# Editing an antibody Fv against a bacterial PIN domain-containing protein

Target sequence: MKFLLDTQAFLWFVLNDRLLSQVACDLIVDPLNDILLSPASYWEIAIKVSIGKYQIPGNFETWMEHQIQVNELEILPIKVAHAAAIVTLPFHHKDPFDRLLVAQALTEKIPIVSVDAVLDNYAVTRDW

Starting Fv, with heavy (HC) and light (LC) chains each numbered sequentially: VH: EVTLKESGPALVKPTQTLTLTCTFSGFSLSAEGGDAGWIRQPPGKALEWLANIYWNDDKYYNPSLKNRLTISKDTSKNQVVLTMTNMDPVDTATYYCARLDSRLMDVWGQGTMVTVSS VL: DIQMTQSPSSLSASVGDRVTITCLASEDVDGELAWYQQKPGKAPKLLIYAASTLESGVPSRFSGSGSGTDYTLTISSLQPEDFATYYCQQFDWTSSTFGGGTKVEIK

Computed backbone of the complex, before any changes:
């Protein structure tokens, strides 16, 4: 089954952060699941590193590629249809990165792994 | 059981440097990715974060105090040390150390009261 | 720098009351928010992390909610041992910020 990680779920997973729920952890590590990562997520992380809000070990490109590879994450590319879905997306969430993740999840009809209960106001399935 | 114990002087004169030591028991700062932080609380006032040190020796400081603070770790003694320069009466507070687990302060020391007075 | 505005600064309540404390962040903290309880003369104790997850051993009358910038701690039925000061905390990899605290007193 396919699941899209939100940015925070990705970070908490790869950093072995105890803030990650047991449900999320079980979904991500299950070999029967395909775990998807959006470019929006590593773009958001890169911005936060560039402005001093996040620190990651060593070189960003090397670190990010390593995490994608060792955790067998599949990249969910950003399509015009995903961007188009934002045009009519209600403003339950205002963060442009979160709005794109919701738009991708809705368009692809896949659940999102996220702690953010505000996402329950959209027609997306949220697992946490 | 993990416990933390702060030690250092109870009284410091203005302009002096404060050195506080936090000793960990029941947990190894080197063996389990030991992360630690320091927090202070002036009497009757809110908590104020001072500094964190991570297992890989990365260090972060409260921006308003960073020129006065140094945090270090001595894994052979299982200790974390905070040094704060140029003490002033407004720095009078209870100083706590804490263990960080995913940046959460899940275990705190009992705190040590430091008074800065002539 | 993220600022955490906690309200009210104090409140008076009776045993059995429902108590609600709010914490407003100056920017989105992405669920990286914790709540601590501090009794007089004692160190703070972690109650809630990831906005809504109870720390082990914390009674179920405590709950956390919220997302983005707005977070709430609720005590559903106040007990005598709950009279304390409560702090919210935002944390990221490089910094940490506490709210100003909420003192819960006996009415």
């Amino acid at each position: 089954m396919k699941f899209l990680l939100d940015t925070q779920a990705f970070l908490w997973f790869v950093l072995n952060d105890r803030l990650l729920s047991q449900v999320a952890c079980d979904l991500i590590v299950d070999p029967l699941n395909d775990i998807l990562l959006s470019p929006a997520s590593y773009w958001e992380i890169a911005i936060k590193v560039s402005i001093g809000k996040y620190q990651i070990p060593g070189n960003f490109e090397t670190w990010m590629e390593h995490q994608i590879q060792v955790n067998e994450l599949e990249i969910l590319p950003i399509k015009v249809a995903h961007a188009a879905a934002i045009v009519t997306l209600p403003f339950h969430h205002k963060d442009p990165f979160d709005r794109l993740l919701v738009a991708q999840a809705l368009t692809e009809k896949i659940p999102i792994v996220s702690v953010d209960a505000v996402l329950d106001n959209y027609a997306v399935t949220r697992d946490w | 059981e993990v416990t933390l114990k702060e030690s250092g002087p109870a009284l410091v004169k203005p302009t002096q440097t404060l050195t506080l030591t936090c000793t960990f028991s029941g947990f190894s700062l080197s063996a389990e990715g030991g992360d630690a932080g320091w927090i202070r609380q002036p009497p009757g006032k809110a908590l104020e974060w001072l500094a964190n040190i991570y297992w890989n020796d990365d260090k972060y400081y409260n921006p308003s105090l960073k020129n006065r603070l140094t945090i270090s770790k001595d894994t052979s003694k299982n200790q974390v040390v905070l040094t704060m320069t140029n003490m002033d009466p407004v720095d009078t507070a209870t100083y706590y150390c804490a263990r960080l687990d995913s940046r959460l302060m899940d275990v705190w020391g009992q705190g040590t009261m430091v008074t800065v007075s002539s | 720098d993220i600022q955490m505005t906690q309200s009210p600064s104090s409140l008076s309540a009776s045993v059995g009351d429902r108590v609600t404390i709010t914490c407003l962040a100056s920017e989105d903290v992405d669920g990286e928010l914790a709540w601590y309880q501090q009794k007089p003369g004692k160190a703070p104790k972690l109650l809630i992390y990831a906005a809504s997850t109870l720390e082990s051993g914390v009674p179920s009358r405590f709950s956390g909610s919220g997302s983005g910038t707005d977070y709430t701690l609720t005590i559903s039925s106040l007990q005598p041992e709950d009279f304390a000061t409560y702090y919210c905390q935002q944390f990221d990899w490089t910094s940490s910020t506490f709210g100003g605290g909420t003192k819960v007193e006996i009415k």

Every structure and outcome here is a model's prediction, not a laboratory measurement.

## Step 1: HC p.Asp106Ile / LC p.Ala50Arg

What follows from removing an acid and adding an arginine?

Predicted affinity decreases sharply, so the starting design remains the incumbent, the best so far. There, HC Asp106 forms a salt bridge with target Arg18, and LC Ala50 rests against target Leu19. The variant cannot be placed reliably. Isoleucine cannot keep the bridge, and arginine may crowd the site, so either could be responsible.

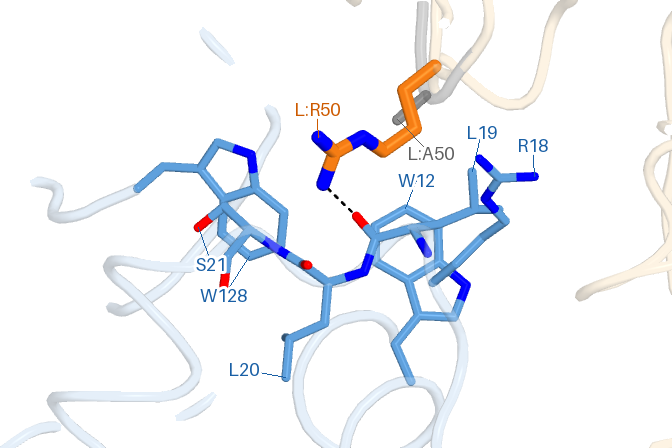
LC p.Ala50Arg, with the old side chain gray, the new one orange, and target residues including Trp12, Arg18 and Leu19 blue. Here and below, any dashes link polar atoms that lie close in one sampled model; a bond that most other predictions lack is treated as absent in the text.

## Step 2: HC p.Asp101Gln / LC p.Asp30Val

What if two aspartates become neutral?

The pair is predicted to destabilize the complex greatly and is dropped. In the incumbent, HC Asp101 pairs with target Arg18, while LC Asp30 pairs with target Lys48 amid several target acids. No dependable binding mode emerges for the variant, suggesting that losing salt bridges outweighs any relief from repulsion.

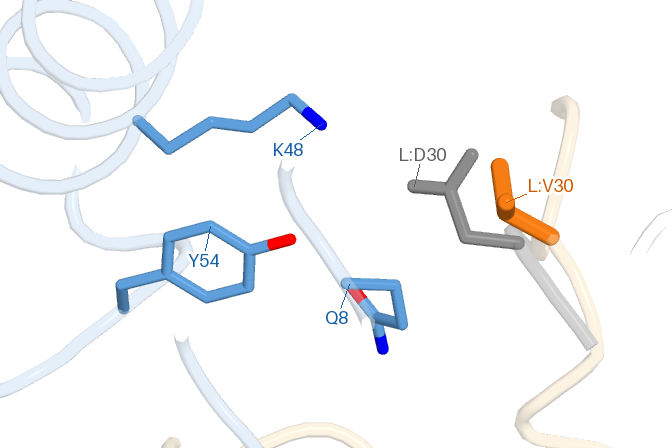
LC p.Asp30Val beside target Gln8, Lys48 and Tyr54.

## Step 3: LC p.Trp93Arg / LC p.Ser95Thr

How do arginine and threonine fare in CDR-L3?

Predicted affinity increases, and both edits enter the incumbent. LC Arg93 keeps tryptophan's packing against target Leu15 and Tyr54 and adds a salt bridge to target Asp17. Its long stem and charged tip plausibly suit this mixed surface. LC position 95 makes no consistent contact before or after, though its contribution cannot be separated.

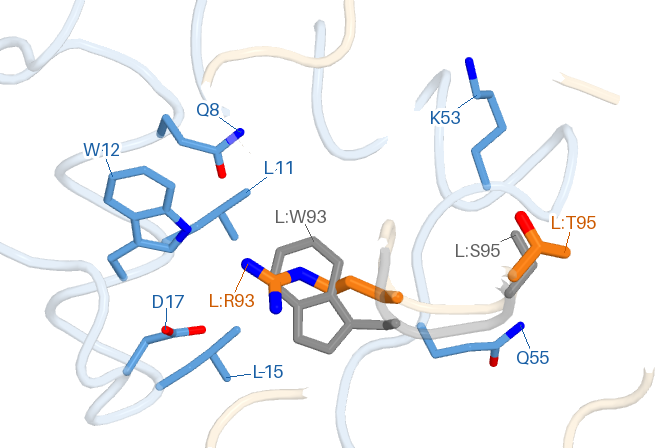
LC p.Trp93Arg / LC p.Ser95Thr, with target Trp12, Leu15 and Asp17.

## Step 4: LC p.Tyr49Trp / LC p.Arg93Ile

What comes of a larger ring together with an isoleucine?

By the model, this variant is much less likely to bind, and the incumbent stays. LC Tyr49 normally lies against target Arg18 and Leu19, while LC Arg93 bridges to target Asp17. The new contacts are uncertain, leaving added bulk and lost charge as possible causes.

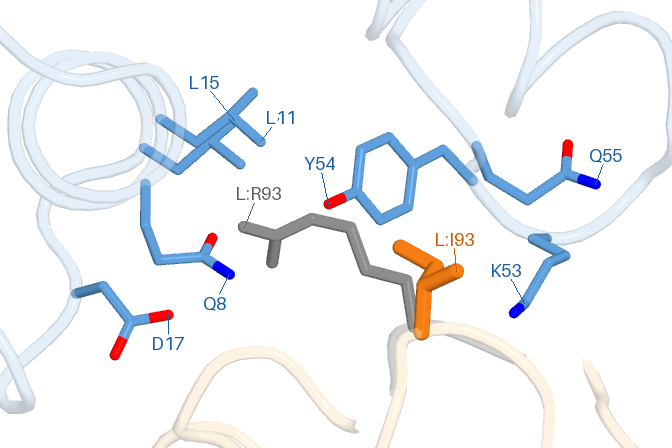
LC p.Arg93Ile overlaid on the incumbent's pose, near target Leu15, Asp17 and Tyr54.

## Step 5: HC p.Leu104Ile

Does swapping leucine for its isomer matter?

Predicted affinity decreases, so leucine is retained. Both side chains touch target Arg18 and Leu19, and the contacts do not explain the loss. Branching nearer the backbone may fit less comfortably.

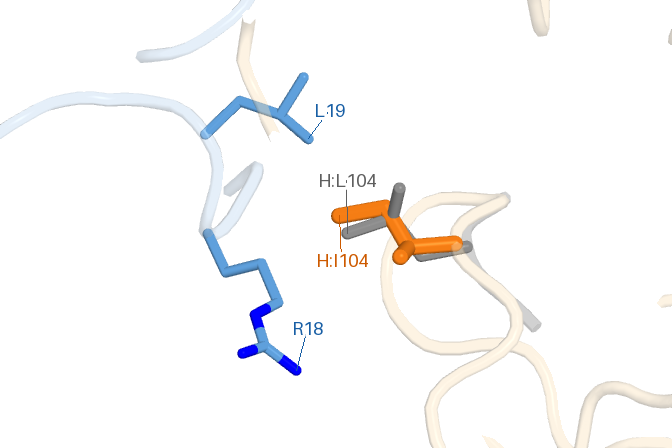
HC p.Leu104Ile next to target Arg18 and Leu19.

## Step 6: HC p.Glu32Lys

What does a charge reversal in CDR-H1 do?

It is predicted to destabilize the complex severely and is discarded. HC Glu32 has no persistent target contact, and the lysine variant has no trustworthy placement. Contacts offer no explanation; an effect on loop shape or overall charge is conceivable.

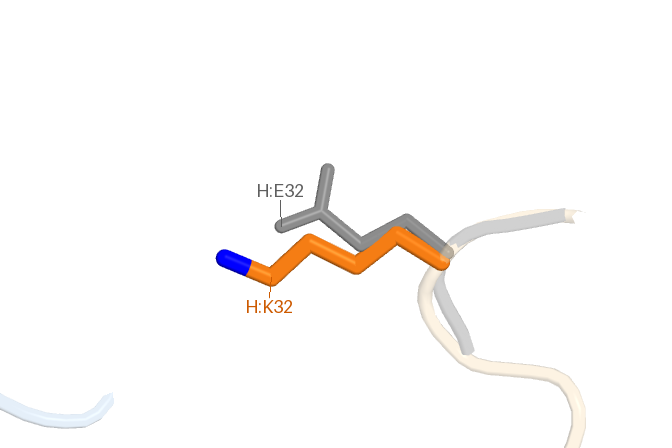
HC p.Glu32Lys overlaid on the incumbent's pose, with no target residue near enough to draw.

## Step 7: HC p.Asp106Gln / LC p.Tyr49Leu

What if an acid becomes an amide and a tyrosine becomes leucine?

Predicted affinity falls steeply, and neither edit is kept. HC Gln106 only grazes target Arg18, where aspartate makes a salt bridge. LC Leu49 still meets target Arg18 and Leu19, but HC Leu104 loses both, and HC Ser102 stops packing against target Asp17. A new hydrogen bond from HC Tyr60 to target Gln55 and contact between LC Ala50 and target Trp12 apparently cannot compensate.

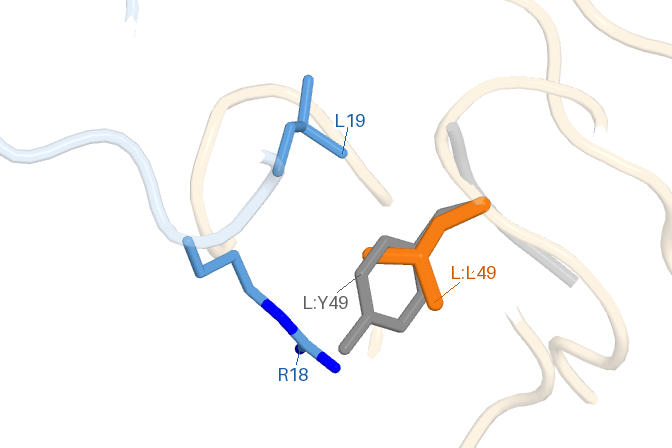
LC p.Tyr49Leu beside target Arg18 and Leu19.

## Step 8: HC p.Arg103His

How does histidine compare with arginine in CDR-H3?

The model finds binding far less likely, so arginine stays. HC Arg103 forms a salt bridge with target Asp17, whereas the variant yields no convincing complex. Histidine is shorter and mostly neutral, and probably cannot sustain that pairing.

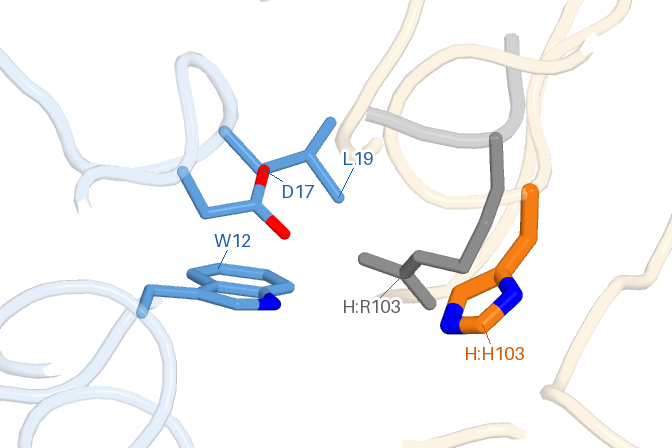
HC p.Arg103His with target Trp12, Asp17 and Leu19.

## Step 9: HC p.Asp101Asn / LC p.Gly31Arg

What happens when an aspartate loses its charge and a glycine becomes arginine?

A large decrease in predicted affinity leaves the incumbent unchanged. Before editing, HC Asp101 bridges to target Arg18 and LC Gly31 just brushes target Trp12; afterward, the arrangement is unresolved. The missing negative charge is a plausible cause, but the added arginine could also contribute.

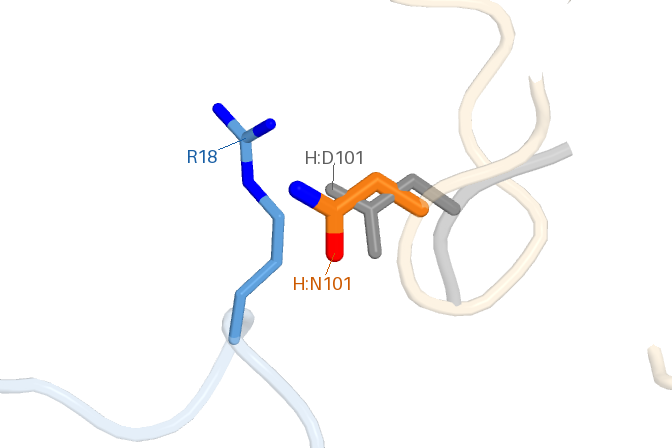
HC p.Asp101Asn near target Arg18.

## Step 10: LC p.Gly31Phe

What does phenylalanine do in place of that glycine?

Predicted affinity increases greatly, making this the incumbent. Where glycine scarcely reaches target Trp12, LC Phe31 packs against target Trp12, Val115 and Asp116. LC Ala50 also gains contact with target Trp12, and some close approaches between LC and target acids disappear, although HC Tyr60 leaves target Gln55. This single edit earns the credit, probably because its ring covers a largely hydrophobic patch.

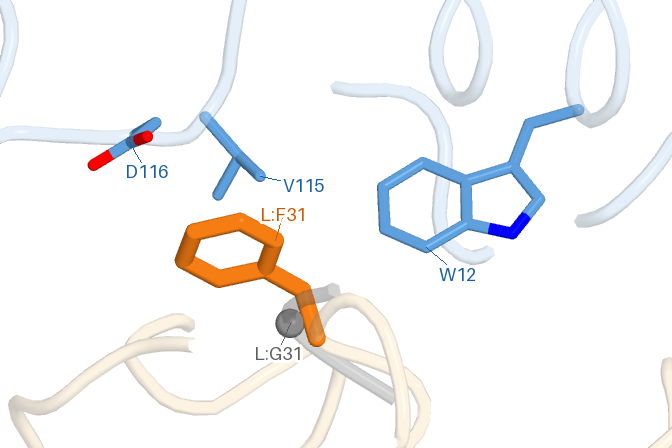
LC p.Gly31Phe among target Trp12, Val115 and Asp116.

## Step 11: LC p.Phe91His / LC p.Arg93Trp

What if tryptophan returns alongside a new histidine?

Together they are predicted to destabilize the complex, and both are dropped. LC His91 touches target Leu19 as phenylalanine does, but is more polar. LC Trp93 spreads across target Leu11, Leu15, Tyr54 and Gln55, giving up the incumbent's salt bridge to target Asp17 and hydrogen bond to target Tyr54. Broader packing seems insufficient to offset these changes.

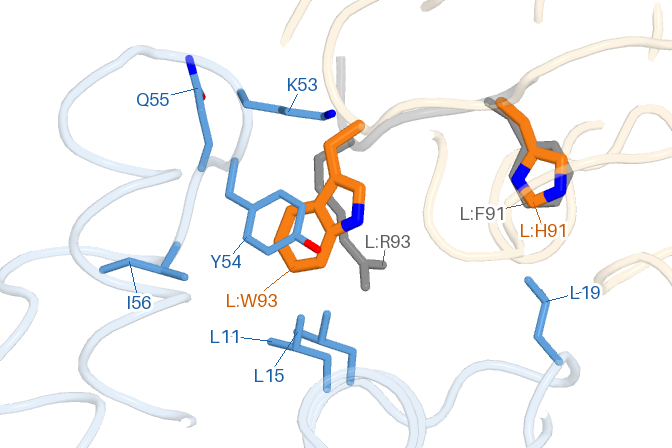
LC p.Phe91His / LC p.Arg93Trp, with target Leu15, Leu19, Tyr54 and Gln55.

## Step 12: LC p.Ser52Trp / LC p.Arg93Ile

How does the complex respond to two more hydrophobic side chains?

Binding becomes much less likely by the model, and the incumbent stands. LC Trp52 lies against target Val115 and Ala117, where serine hardly reaches the valine. LC Ile93 still touches target Tyr54 but lacks arginine's polar bonds, and the LC Asp30 backbone loses its hydrogen bond to target Gln8. Those losses may dominate, though tryptophan is not tested alone.

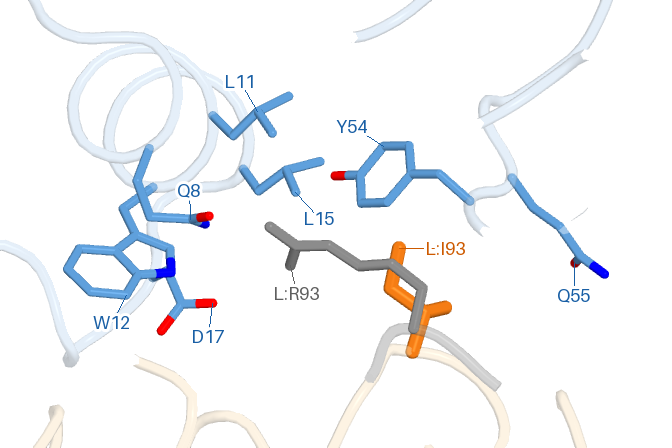
LC p.Arg93Ile near target Gln8, Asp17 and Tyr54.

## Step 13: HC p.Ser102Asn / LC p.Arg93Leu

What results from asparagine in CDR-H3 and leucine in CDR-L3?

Predicted affinity decreases markedly, so neither carries forward. HC Asn102 remains against target Asp17 but loses serine's hydrogen bond to the target Arg18 backbone. LC Leu93 contacts target Gln55 instead of Asp17 and Tyr54. Both edits remove polar bonds, and either may matter.

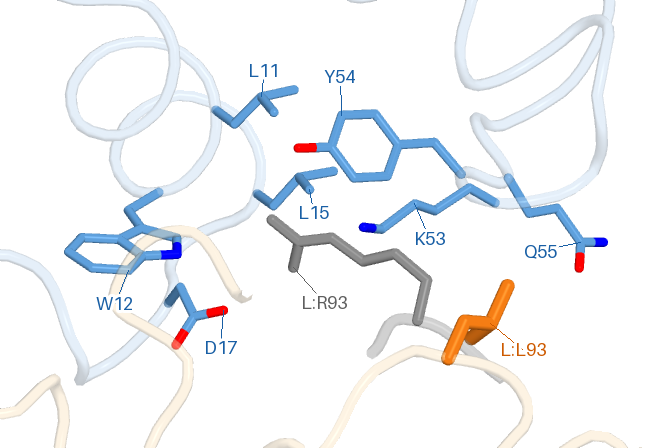
LC p.Arg93Leu with target Asp17, Tyr54 and Gln55.

## Step 14: HC p.Asp101Asn / LC p.Phe31Asn

What if each chain receives an asparagine?

The combination is predicted to destabilize the complex strongly and is set aside. HC Asn101 touches target Arg18 without the salt bridge. LC Asn31 keeps contact with target Val115 but loses Trp12 and Asp116. Charge pairing and aromatic packing vanish together, so their costs cannot be separated.

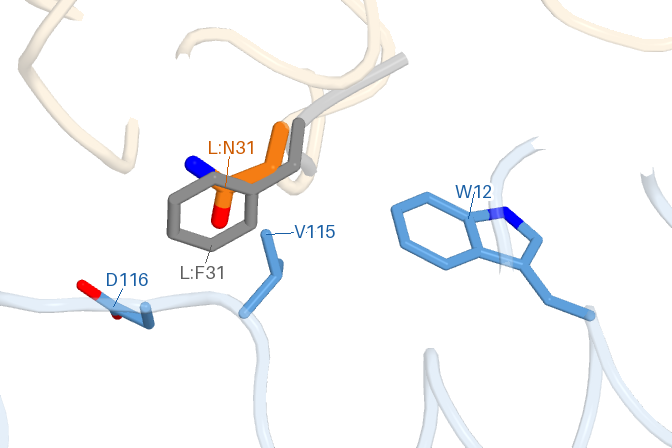
LC p.Phe31Asn beside target Trp12, Val115 and Asp116.

## The resulting design

The best design carries LC p.Gly31Phe / LC p.Trp93Arg / LC p.Ser95Thr. Its interface is modelled with confidence, and its predicted affinity is far above the starting design's.

Its sequence: VH: EVTLKESGPALVKPTQTLTLTCTFSGFSLSAEGGDAGWIRQPPGKALEWLANIYWNDDKYYNPSLKNRLTISKDTSKNQVVLTMTNMDPVDTATYYCARLDSRLMDVWGQGTMVTVSS VL: DIQMTQSPSSLSASVGDRVTITCLASEDVDFELAWYQQKPGKAPKLLIYAASTLESGVPSRFSGSGSGTDYTLTISSLQPEDFATYYCQQFDRTTSTFGGGTKVEIK

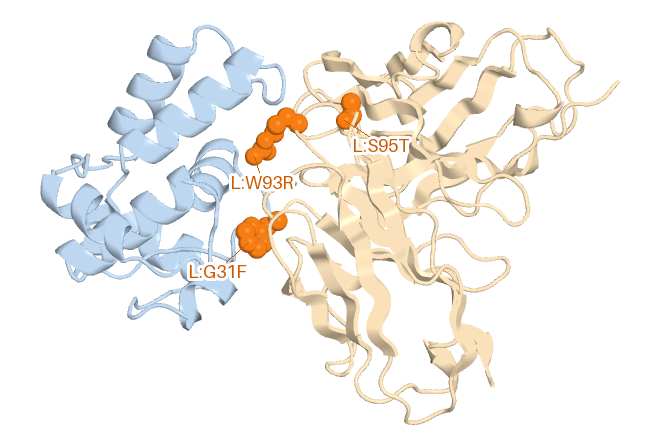
The whole complex, with the target pale blue, the binder pale orange and the side chains changed from the start as orange spheres.

## What this target wants

The predictions favor complementary charges around the target's Asp17–Arg18 loop segment: arginines at HC 103 and LC 93 for the aspartate, and acids at HC 101, HC 106 and LC 55 for the arginine, whose backbone hydrogen-bonds to HC Ser102. They also favor phenylalanine at LC 31 against target Trp12 and Val115, with HC Leu104, LC Tyr49, LC Ala50 and LC Phe91 around target Leu19.

They disfavor histidine at HC 103, isoleucine at HC 104 and lysine at HC 32. Neutralizing HC Asp101 or HC Asp106, or trading LC Arg93 for a hydrophobic residue, also looks costly, although that evidence comes entirely from paired edits.